# Antibody Fv design against a carboxypeptidase regulatory-like domain-containing protein

Target sequence: MSVWAAGDAPHVLTFDAPSLSLVVEVFPLGPRRRILGQLTVPRRVCLEVRHAEGVRTVLTDDLGRFTVADLPSGLLGFVAYTAAGRRAATHWSAI

Starting Fv, numbered sequentially along each chain: VH: QVQLQQPGAELVKPGASVRLSCKASGYTSTSYFMYWVRQRPGQGLQSIGGILTRNGYMNFNERFKTKATLTVDKSSSIAYLQLNSLTSEDSAVYYCTRVDNDDDDEEPEYWGQGTLVTVSA VL: DIQMTQTTSSLSASLGDRVTISCRASQDISNNLNWYQQKPDGTVKLLIYYASYLQSGVSSRFSGSGSGTDYSLTIKNLEQEDIATYFCQQEFRAPVTFGGGTKLEIK

Here is the predicted structure of the unmutated complex.
Amino acid sequence: MSVWAAGDAPHVLTFDAPSLSLVVEVFPLGPRRRILGQLTVPRRVCLEVRHAEGVRTVLTDDLGRFTVADLPSGLLGFVAYTAAGRRAATHWSAI
Amino acid sequence: QVQLQQPGAELVKPGASVRLSCKASGYTSTSYFMYWVRQRPGQGLQSIGGILTRNGYMNFNERFKTKATLTVDKSSSIAYLQLNSLTSEDSAVYYCTRVDNDDDDEEPEYWGQGTLVTVSA
Amino acid sequence: DIQMTQTTSSLSASLGDRVTISCRASQDISNNLNWYQQKPDGTVKLLIYYASYLQSGVSSRFSGSGSGTDYSLTIKNLEQEDIATYFCQQEFRAPVTFGGGTKLEIK
Repeated sequence: MSVWAAGDAPHVLTFDAPSLSLVVEVFPLGPRRRILGQLTVPRRVCLEVRHAEGVRTVLTDDLGRFTVADLPSGLLGFVAYTAAGRRAATHWSAI
Repeated sequence: QVQLQQPGAELVKPGASVRLSCKASGYTSTSYFMYWVRQRPGQGLQSIGGILTRNGYMNFNERFKTKATLTVDKSSSIAYLQLNSLTSEDSAVYYCTRVDNDDDDEEPEYWGQGTLVTVSA
Repeated sequence: DIQMTQTTSSLSASLGDRVTISCRASQDISNNLNWYQQKPDGTVKLLIYYASYLQSGVSSRFSGSGSGTDYSLTIKNLEQEDIATYFCQQEFRAPVTFGGGTKLEIK
């Protein structure tokens, strides 16, 4: 049985939390990942992108879009902060 | 118990600047959002802006961008609001408030008692 | 900026009553709505966050409801200590904005 080549083709994941919902398209680049993200409710937020090697902070644009390059394969999750700093964390999914 | 300590009052002259402090006492999270709100006499609450200490991200009210500067001294757990070029329109109670956000189960929120700033000749 | 409107500026009720305070946002804020109590001495306390979640240490006599643009705070079994002004606040988008407040008086 051949090893399944995770990330051979782009694929789409959905992440959810009480005050945060987003769709992420994952693009495999060898052992690394590039993601394009879109909040389902468009707005500018500060996001923490939590991944196997640590945490990366990004800011969405006013339409809730963001891009993160050079992520490792493994578990991915997100934390957002409201305008008053209240935290929302999604579940984790493999990329 | 965590308390946010603010000076009770500041009397300043028009055109001057003032730096308001907000010091946390008791157990202190290292990741929090510190926010400032003012309340002019007989009026509601008006946000000034806040800073997320984890990464320095600011949610600043653009109406205050030349009036106010926010800073945090993480080593002392003191947040500062600097107000510049004061006029009588700046006379208000200034509250600090903070949400601790290093634990996704519990996010305690604290408010200071407010500093009454009076701008008078 | 998102405008938060509390059309009732004051409300008078009796001890033991149930009251409802309304708040409307100028746009959908997706339940990013908090309720605060400000006592006459100026003390401010969070009661409800994310429209309906009760803050730790707050009496279960308080509850929040609503969605989209329309939100409510309900106080059951009014007590003397409930004399205060109640503010809604959105945290969906910067800058954070507050409603004008509803002053609750006990007759």

All structures and binding outcomes here are computed predictions, not measurements.

## CDR-L3 and neighboring loops

The first candidate carries L:V96A (H: and L: mark the binder's heavy and light chains; target residues have no prefix). L:Val96 rests against Ala83 and Ala84. The prediction is that the replacement leaves binding about unchanged, so the starting design remains the running best. Alanine reaches both residues, suggesting that a small side chain suffices.

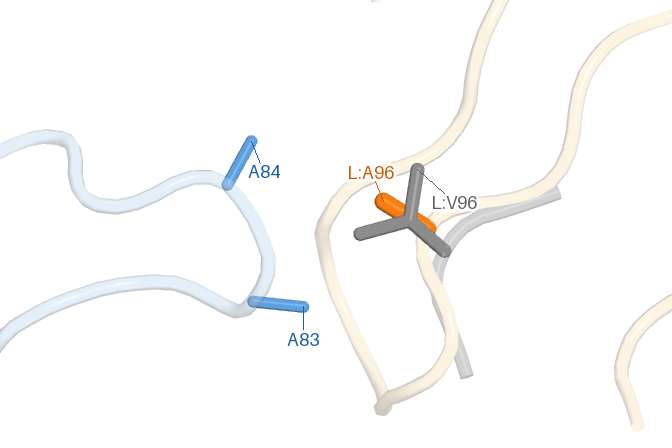
L:V96A beside Ala83 and Ala84, with the old side chain gray, the new one orange and target residues blue. Dashes in these pictures mark polar contacts in a single prediction; the discussion ignores those that don't recur across predictions.

L:F92P replaces a ring lying against Val41 and Arg43. Once it is introduced, the Fv is predicted to bind more weakly, and phenylalanine stays. No reliable bound arrangement emerges; proline may both sacrifice packing and distort the loop.

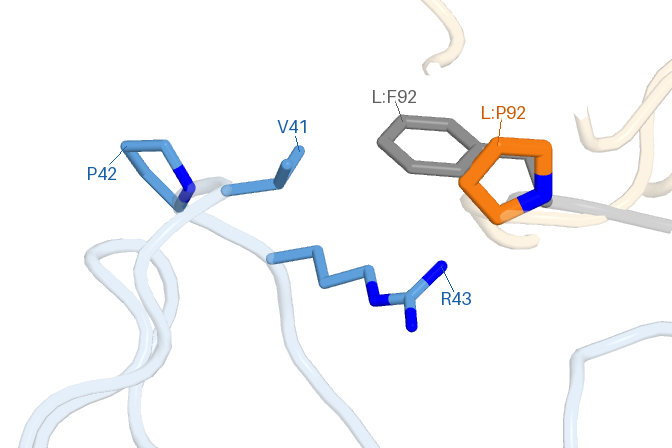
L:F92P with Val41, Pro42 and Arg43.

The next candidate combines H:F33L, H:R54K, H:Y57S and L:Y50D. H:Phe33 touches Ala84 and Gly85, H:Arg54 pairs with Glu48, H:Tyr57 covers Cys46 and Leu59, and L:Tyr50 meets Pro18 and Ser19. Bearing these replacements, the Fv is expected to bind far less strongly, and none is kept. Its placement is uncertain. Losing three aromatic rings is a plausible cause, but no single replacement can be blamed.

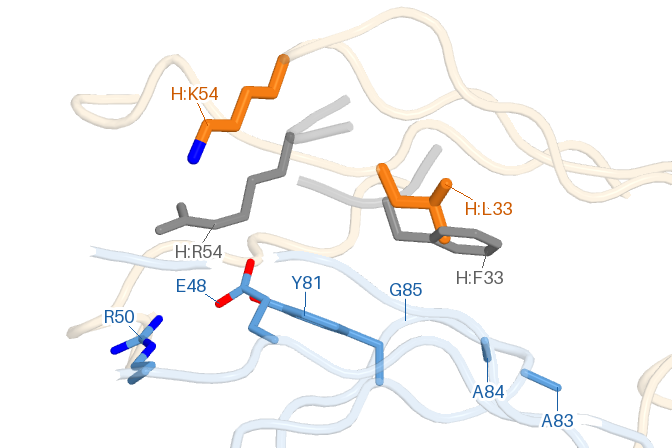
H:F33L and H:R54K overlaid on the earlier design's pose, near Glu48, Arg50, Ala84 and Gly85.

## CDR-H3 at Tyr81 and Arg87

H:N101H changes an asparagine that touches Tyr81 and Arg87 and hydrogen-bonds to the Gly85 backbone. The expectation is that it strengthens binding, and this candidate becomes the running best. Histidine keeps those contacts and adds a hydrogen bond from its own backbone to Arg87. Its flat, polar ring probably suits the neighboring aromatic and guanidinium groups.

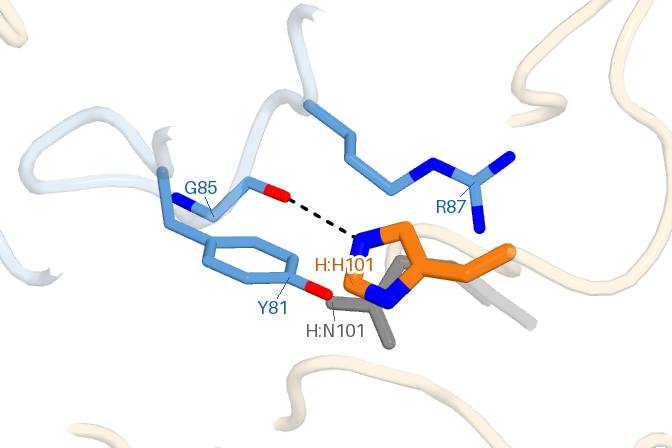
H:N101H among Tyr81, Gly85 and Arg87.

H:H101D puts an acid in place of that ring beside Tyr81, Gly85 and Arg87. Once it is introduced, predicted binding weakens, so histidine stays. Aspartate forms a salt bridge with Arg87 and a hydrogen bond with Tyr81, but loses the bond to Gly85. That backbone likely needs a hydrogen-bond donor, which a carboxylate lacks.

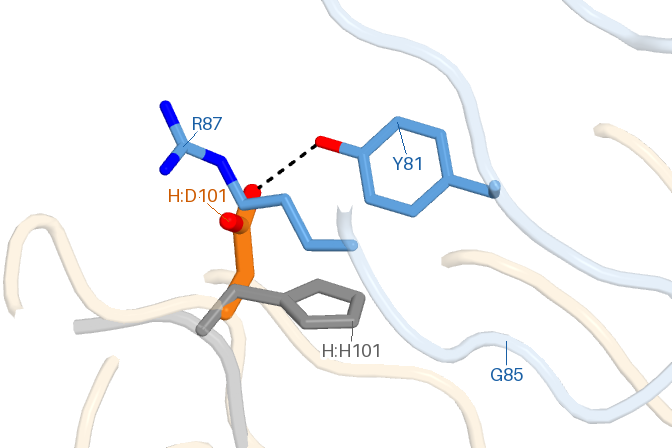
H:H101D among Tyr81, Gly85 and Arg87.

## Around the Ala83–Ala84 turn

L:V96A is now tried on the histidine-bearing design, where valine still touches Ala83 and Ala84. With this replacement, the Fv binds with about the same computed strength, and valine is retained. Both contacts again survive, which probably explains the tolerance.

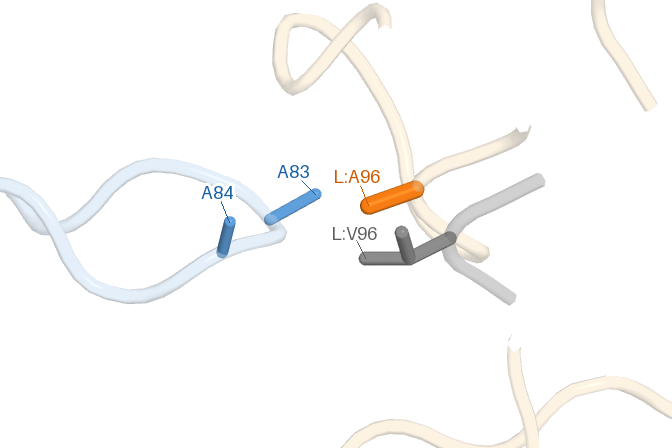
L:V96A against Ala83 and Ala84.

H:Y35R, L:E91D and L:R93S come together. H:Tyr35 has no stable target contact, L:Glu91 engages Thr82 through Ala84 and pairs with Arg86, and L:Arg93 only grazes the target around Pro42 and Arg43. The prediction is that the trio strengthens binding, and all three enter the running best.

H:Arg35 now reaches Ala84, while L:Ser93 brushes Ala83. L:Asp91 hydrogen-bonds to Thr82 and the Ala83 and Ala84 backbones, and Arg86 pairs with H:Glu107 instead. The shorter acid may fit the turn better, though its contribution is not isolated.

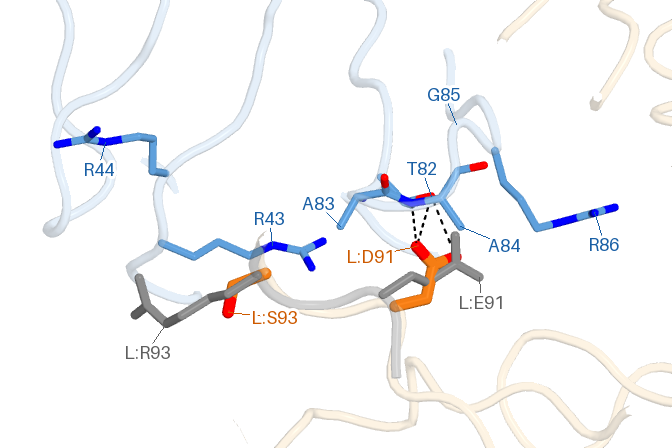
L:E91D and L:R93S with Arg43 and the stretch from Thr82 to Arg86.

Another candidate combines H:R35K, L:S30L, L:Y49K and L:D91G. H:Arg35 contacts Ala84, L:Ser30 skims Val41, L:Tyr49 lies against Arg86, and L:Asp91 bonds to the turn. Once these are introduced, the Fv becomes a much weaker predicted binder, and the set is dropped. The complex cannot be modelled with confidence. Glycine cannot supply aspartate's side-chain hydrogen bonds, which is one possible cause among several.

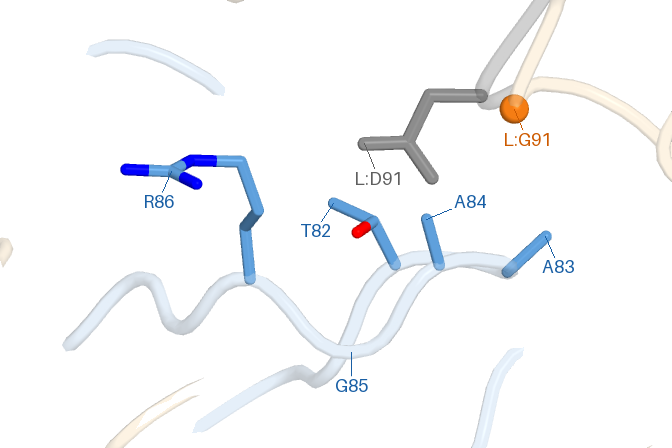
L:D91G overlaid on the earlier design's pose, beside Thr82 through Arg86.

H:H101Q, H:E107W and L:F92D follow. H:His101 contacts Tyr81, Gly85 and Arg87, H:Glu107 forms salt bridges with Arg86 and Arg87, and L:Phe92 covers Val41 and Arg43. Bearing all three, the Fv is predicted to bind far less strongly, and the running best stands. There is no dependable structure to inspect, but removing two rings and a complementary charge could plausibly undermine both chains' contacts.

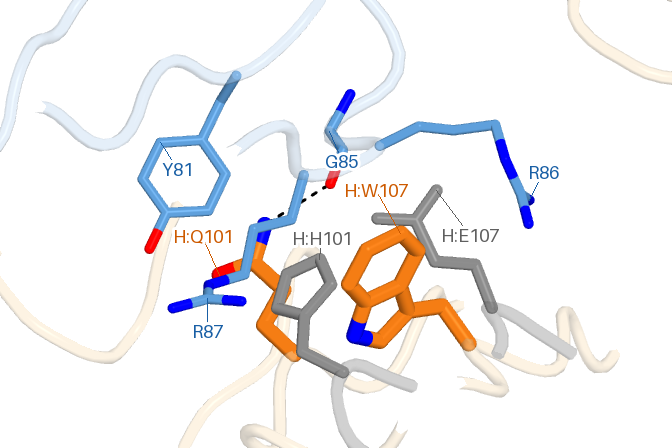
H:E107W and H:H101Q with Tyr81, Gly85, Arg86 and Arg87.

## The target's strands and flanking loops

H:L52I moves the branch point of a side chain resting on Tyr81. The expectation is that binding stays about the same, so leucine remains. Isoleucine also touches Tyr81, suggesting that either hydrophobic shape serves.

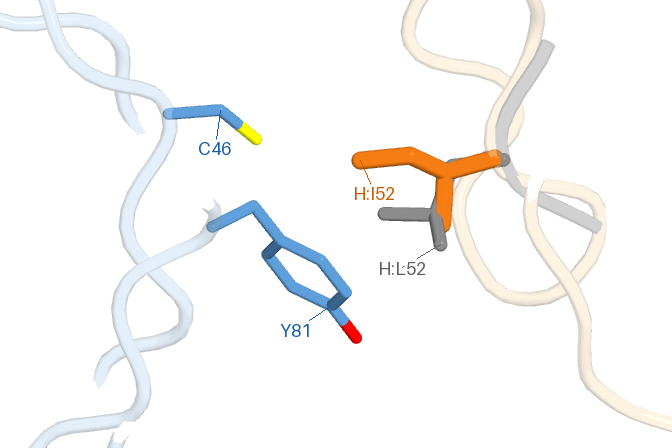
H:L52I near Cys46 and Tyr81.

The next candidate carries H:V99I, H:H101Y, L:N32Y and L:Y53R. H:His101 sits against Tyr81 and Arg87 and bonds to Gly85. H:Val99 only grazes Ala84 through Arg86, L:Asn32 skims Arg43 and Thr82, and L:Tyr53 has no lasting contact. Once the four are introduced, the Fv becomes a tighter predicted binder and takes over as the running best.

H:Ile99 packs against Gly85 and Arg86, and H:Tyr101 preserves histidine's contacts. L:Tyr32 lies against Arg43 and Thr82, hydrogen-bonding to Arg43 and the Ser19 backbone, while L:Arg53 only brushes Pro18 and Ser19. Filling loosely packed spots probably helps, although the credit belongs to the whole set.

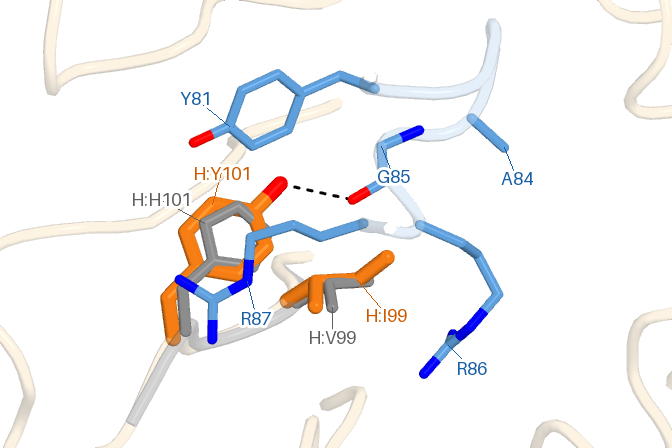
H:H101Y and H:V99I with Tyr81 and Ala84 through Arg87.

H:Y57W, H:N59S and H:E107R are tried together. H:Tyr57 covers Cys46 and Leu59, H:Asn59 bonds to the Ala83 backbone, and H:Glu107 pairs with Arg86 and Arg87. Bearing these replacements, the Fv is computed to bind less strongly, and none is carried forward.

The binder shifts, with H:Trp57 spreading over a wider patch and H:Ser59 touching Ala83 without the hydrogen bond. H:Arg107 disengages, and H:Glu109 loses its salt bridge to Arg86. Repulsion from the target's arginines may outweigh the added packing.

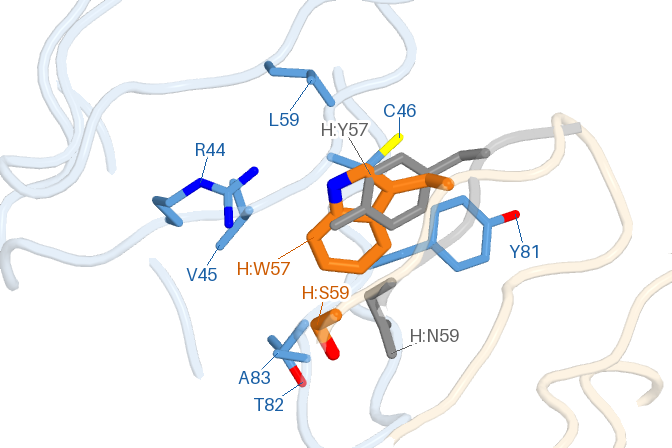
H:Y57W and H:N59S near Val45, Cys46, Leu59 and Tyr81 through Ala83.

H:L52G removes the leucine side chain from its place against Tyr81. The prediction is that this weakens binding, so leucine is kept. Glycine makes no persistent contact; given that isoleucine is tolerated, hydrophobic bulk seems to matter here.

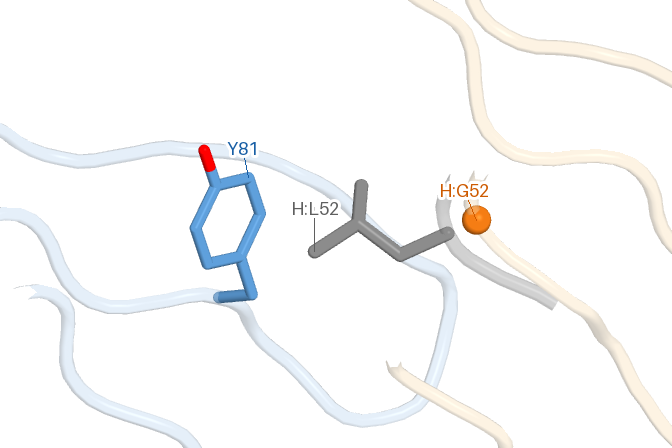
H:L52G beside Tyr81.

H:Y101W enlarges the ring that contacts Tyr81 and Arg87 and bonds to Gly85. Once it is introduced, modelled binding weakens, and tyrosine stays. Tryptophan touches all three residues but, like aspartate, lacks the Gly85 hydrogen bond. Its donor may be poorly placed to reach that backbone.

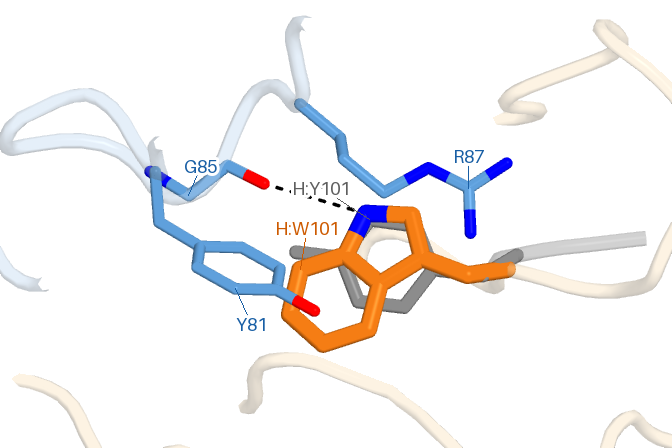
H:Y101W among Tyr81, Gly85 and Arg87.

L:S93Y replaces a serine that just reaches Ala83. Bearing it, the Fv is expected to bind less strongly, and serine remains. Tyrosine gains packing against Arg43, so the contacts do not explain the decline.

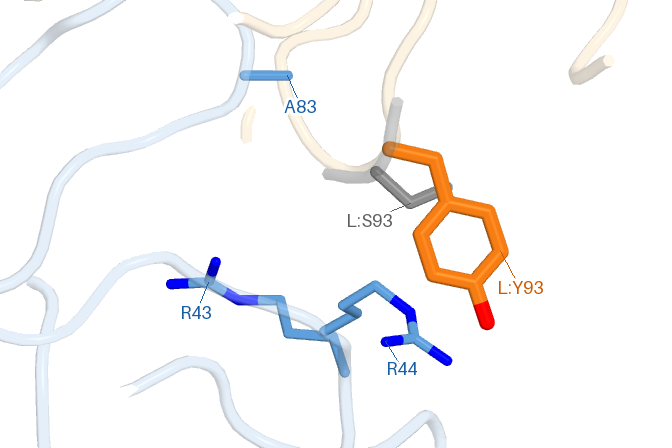
L:S93Y with Arg43, Arg44 and Ala83.

H:R54G removes an arginine that pairs with Glu48 but also lies near the positively charged Arg50. The expectation is that binding is about unchanged, and the running best is retained. Glycine has no stable contact, so relief from repulsion may offset the lost salt bridge.

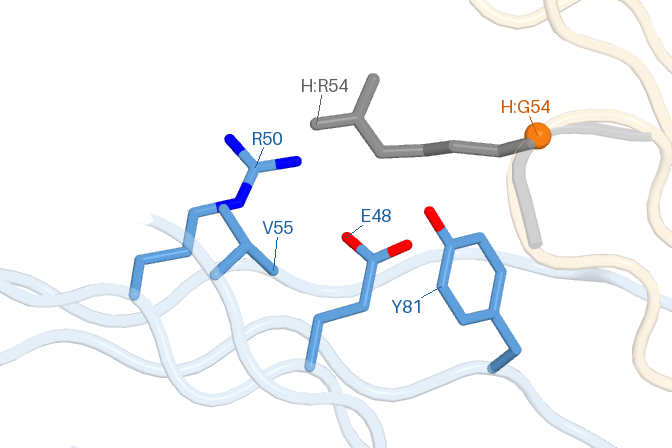
H:R54G near Glu48, Arg50, Val55 and Tyr81.

## The whole interface

The best design overall carries H:Y35R, H:V99I, H:N101Y, L:N32Y, L:Y53R, L:E91D and L:R93S. It is predicted to bind far better than the start, with moderate confidence in the modelled interface.

Final Fv: VH: QVQLQQPGAELVKPGASVRLSCKASGYTSTSYFMRWVRQRPGQGLQSIGGILTRNGYMNFNERFKTKATLTVDKSSSIAYLQLNSLTSEDSAVYYCTRIDYDDDDEEPEYWGQGTLVTVSA VL: DIQMTQTTSSLSASLGDRVTISCRASQDISNYLNWYQQKPDGTVKLLIYYASRLQSGVSSRFSGSGSGTDYSLTIKNLEQEDIATYFCQQDFSAPVTFGGGTKLEIK

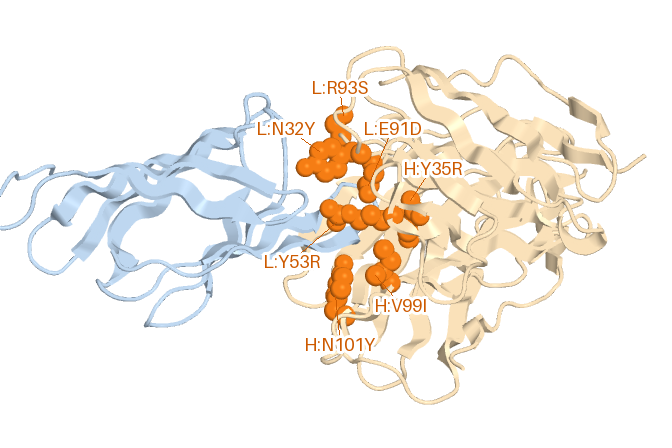
The final complex, with the target pale blue, the binder pale orange and side chains that differ from the start as orange spheres.

The predictions favor a binder that closely surrounds Tyr81 through Arg87. At H:101, they prefer a ring that also hydrogen-bonds to Gly85, as histidine and tyrosine do, and at H:52 an aliphatic side chain against Tyr81. Evidence from combined replacements supports acids at H:107 and H:109 facing the target's arginines, aspartate at L:91 against the turn, and fuller packing from H:Ile99. Beside this core, L:Tyr32 and L:Phe92 provide aromatic contacts with Arg43.

Smaller side chains are tolerated at L:96 and H:54, without predicted gain. The predictions disfavor aspartate or tryptophan at H:101, glycine at H:52, proline at L:92 and tyrosine at L:93, along with combinations that strip several interface rings or remove the acid at H:107 or L:91.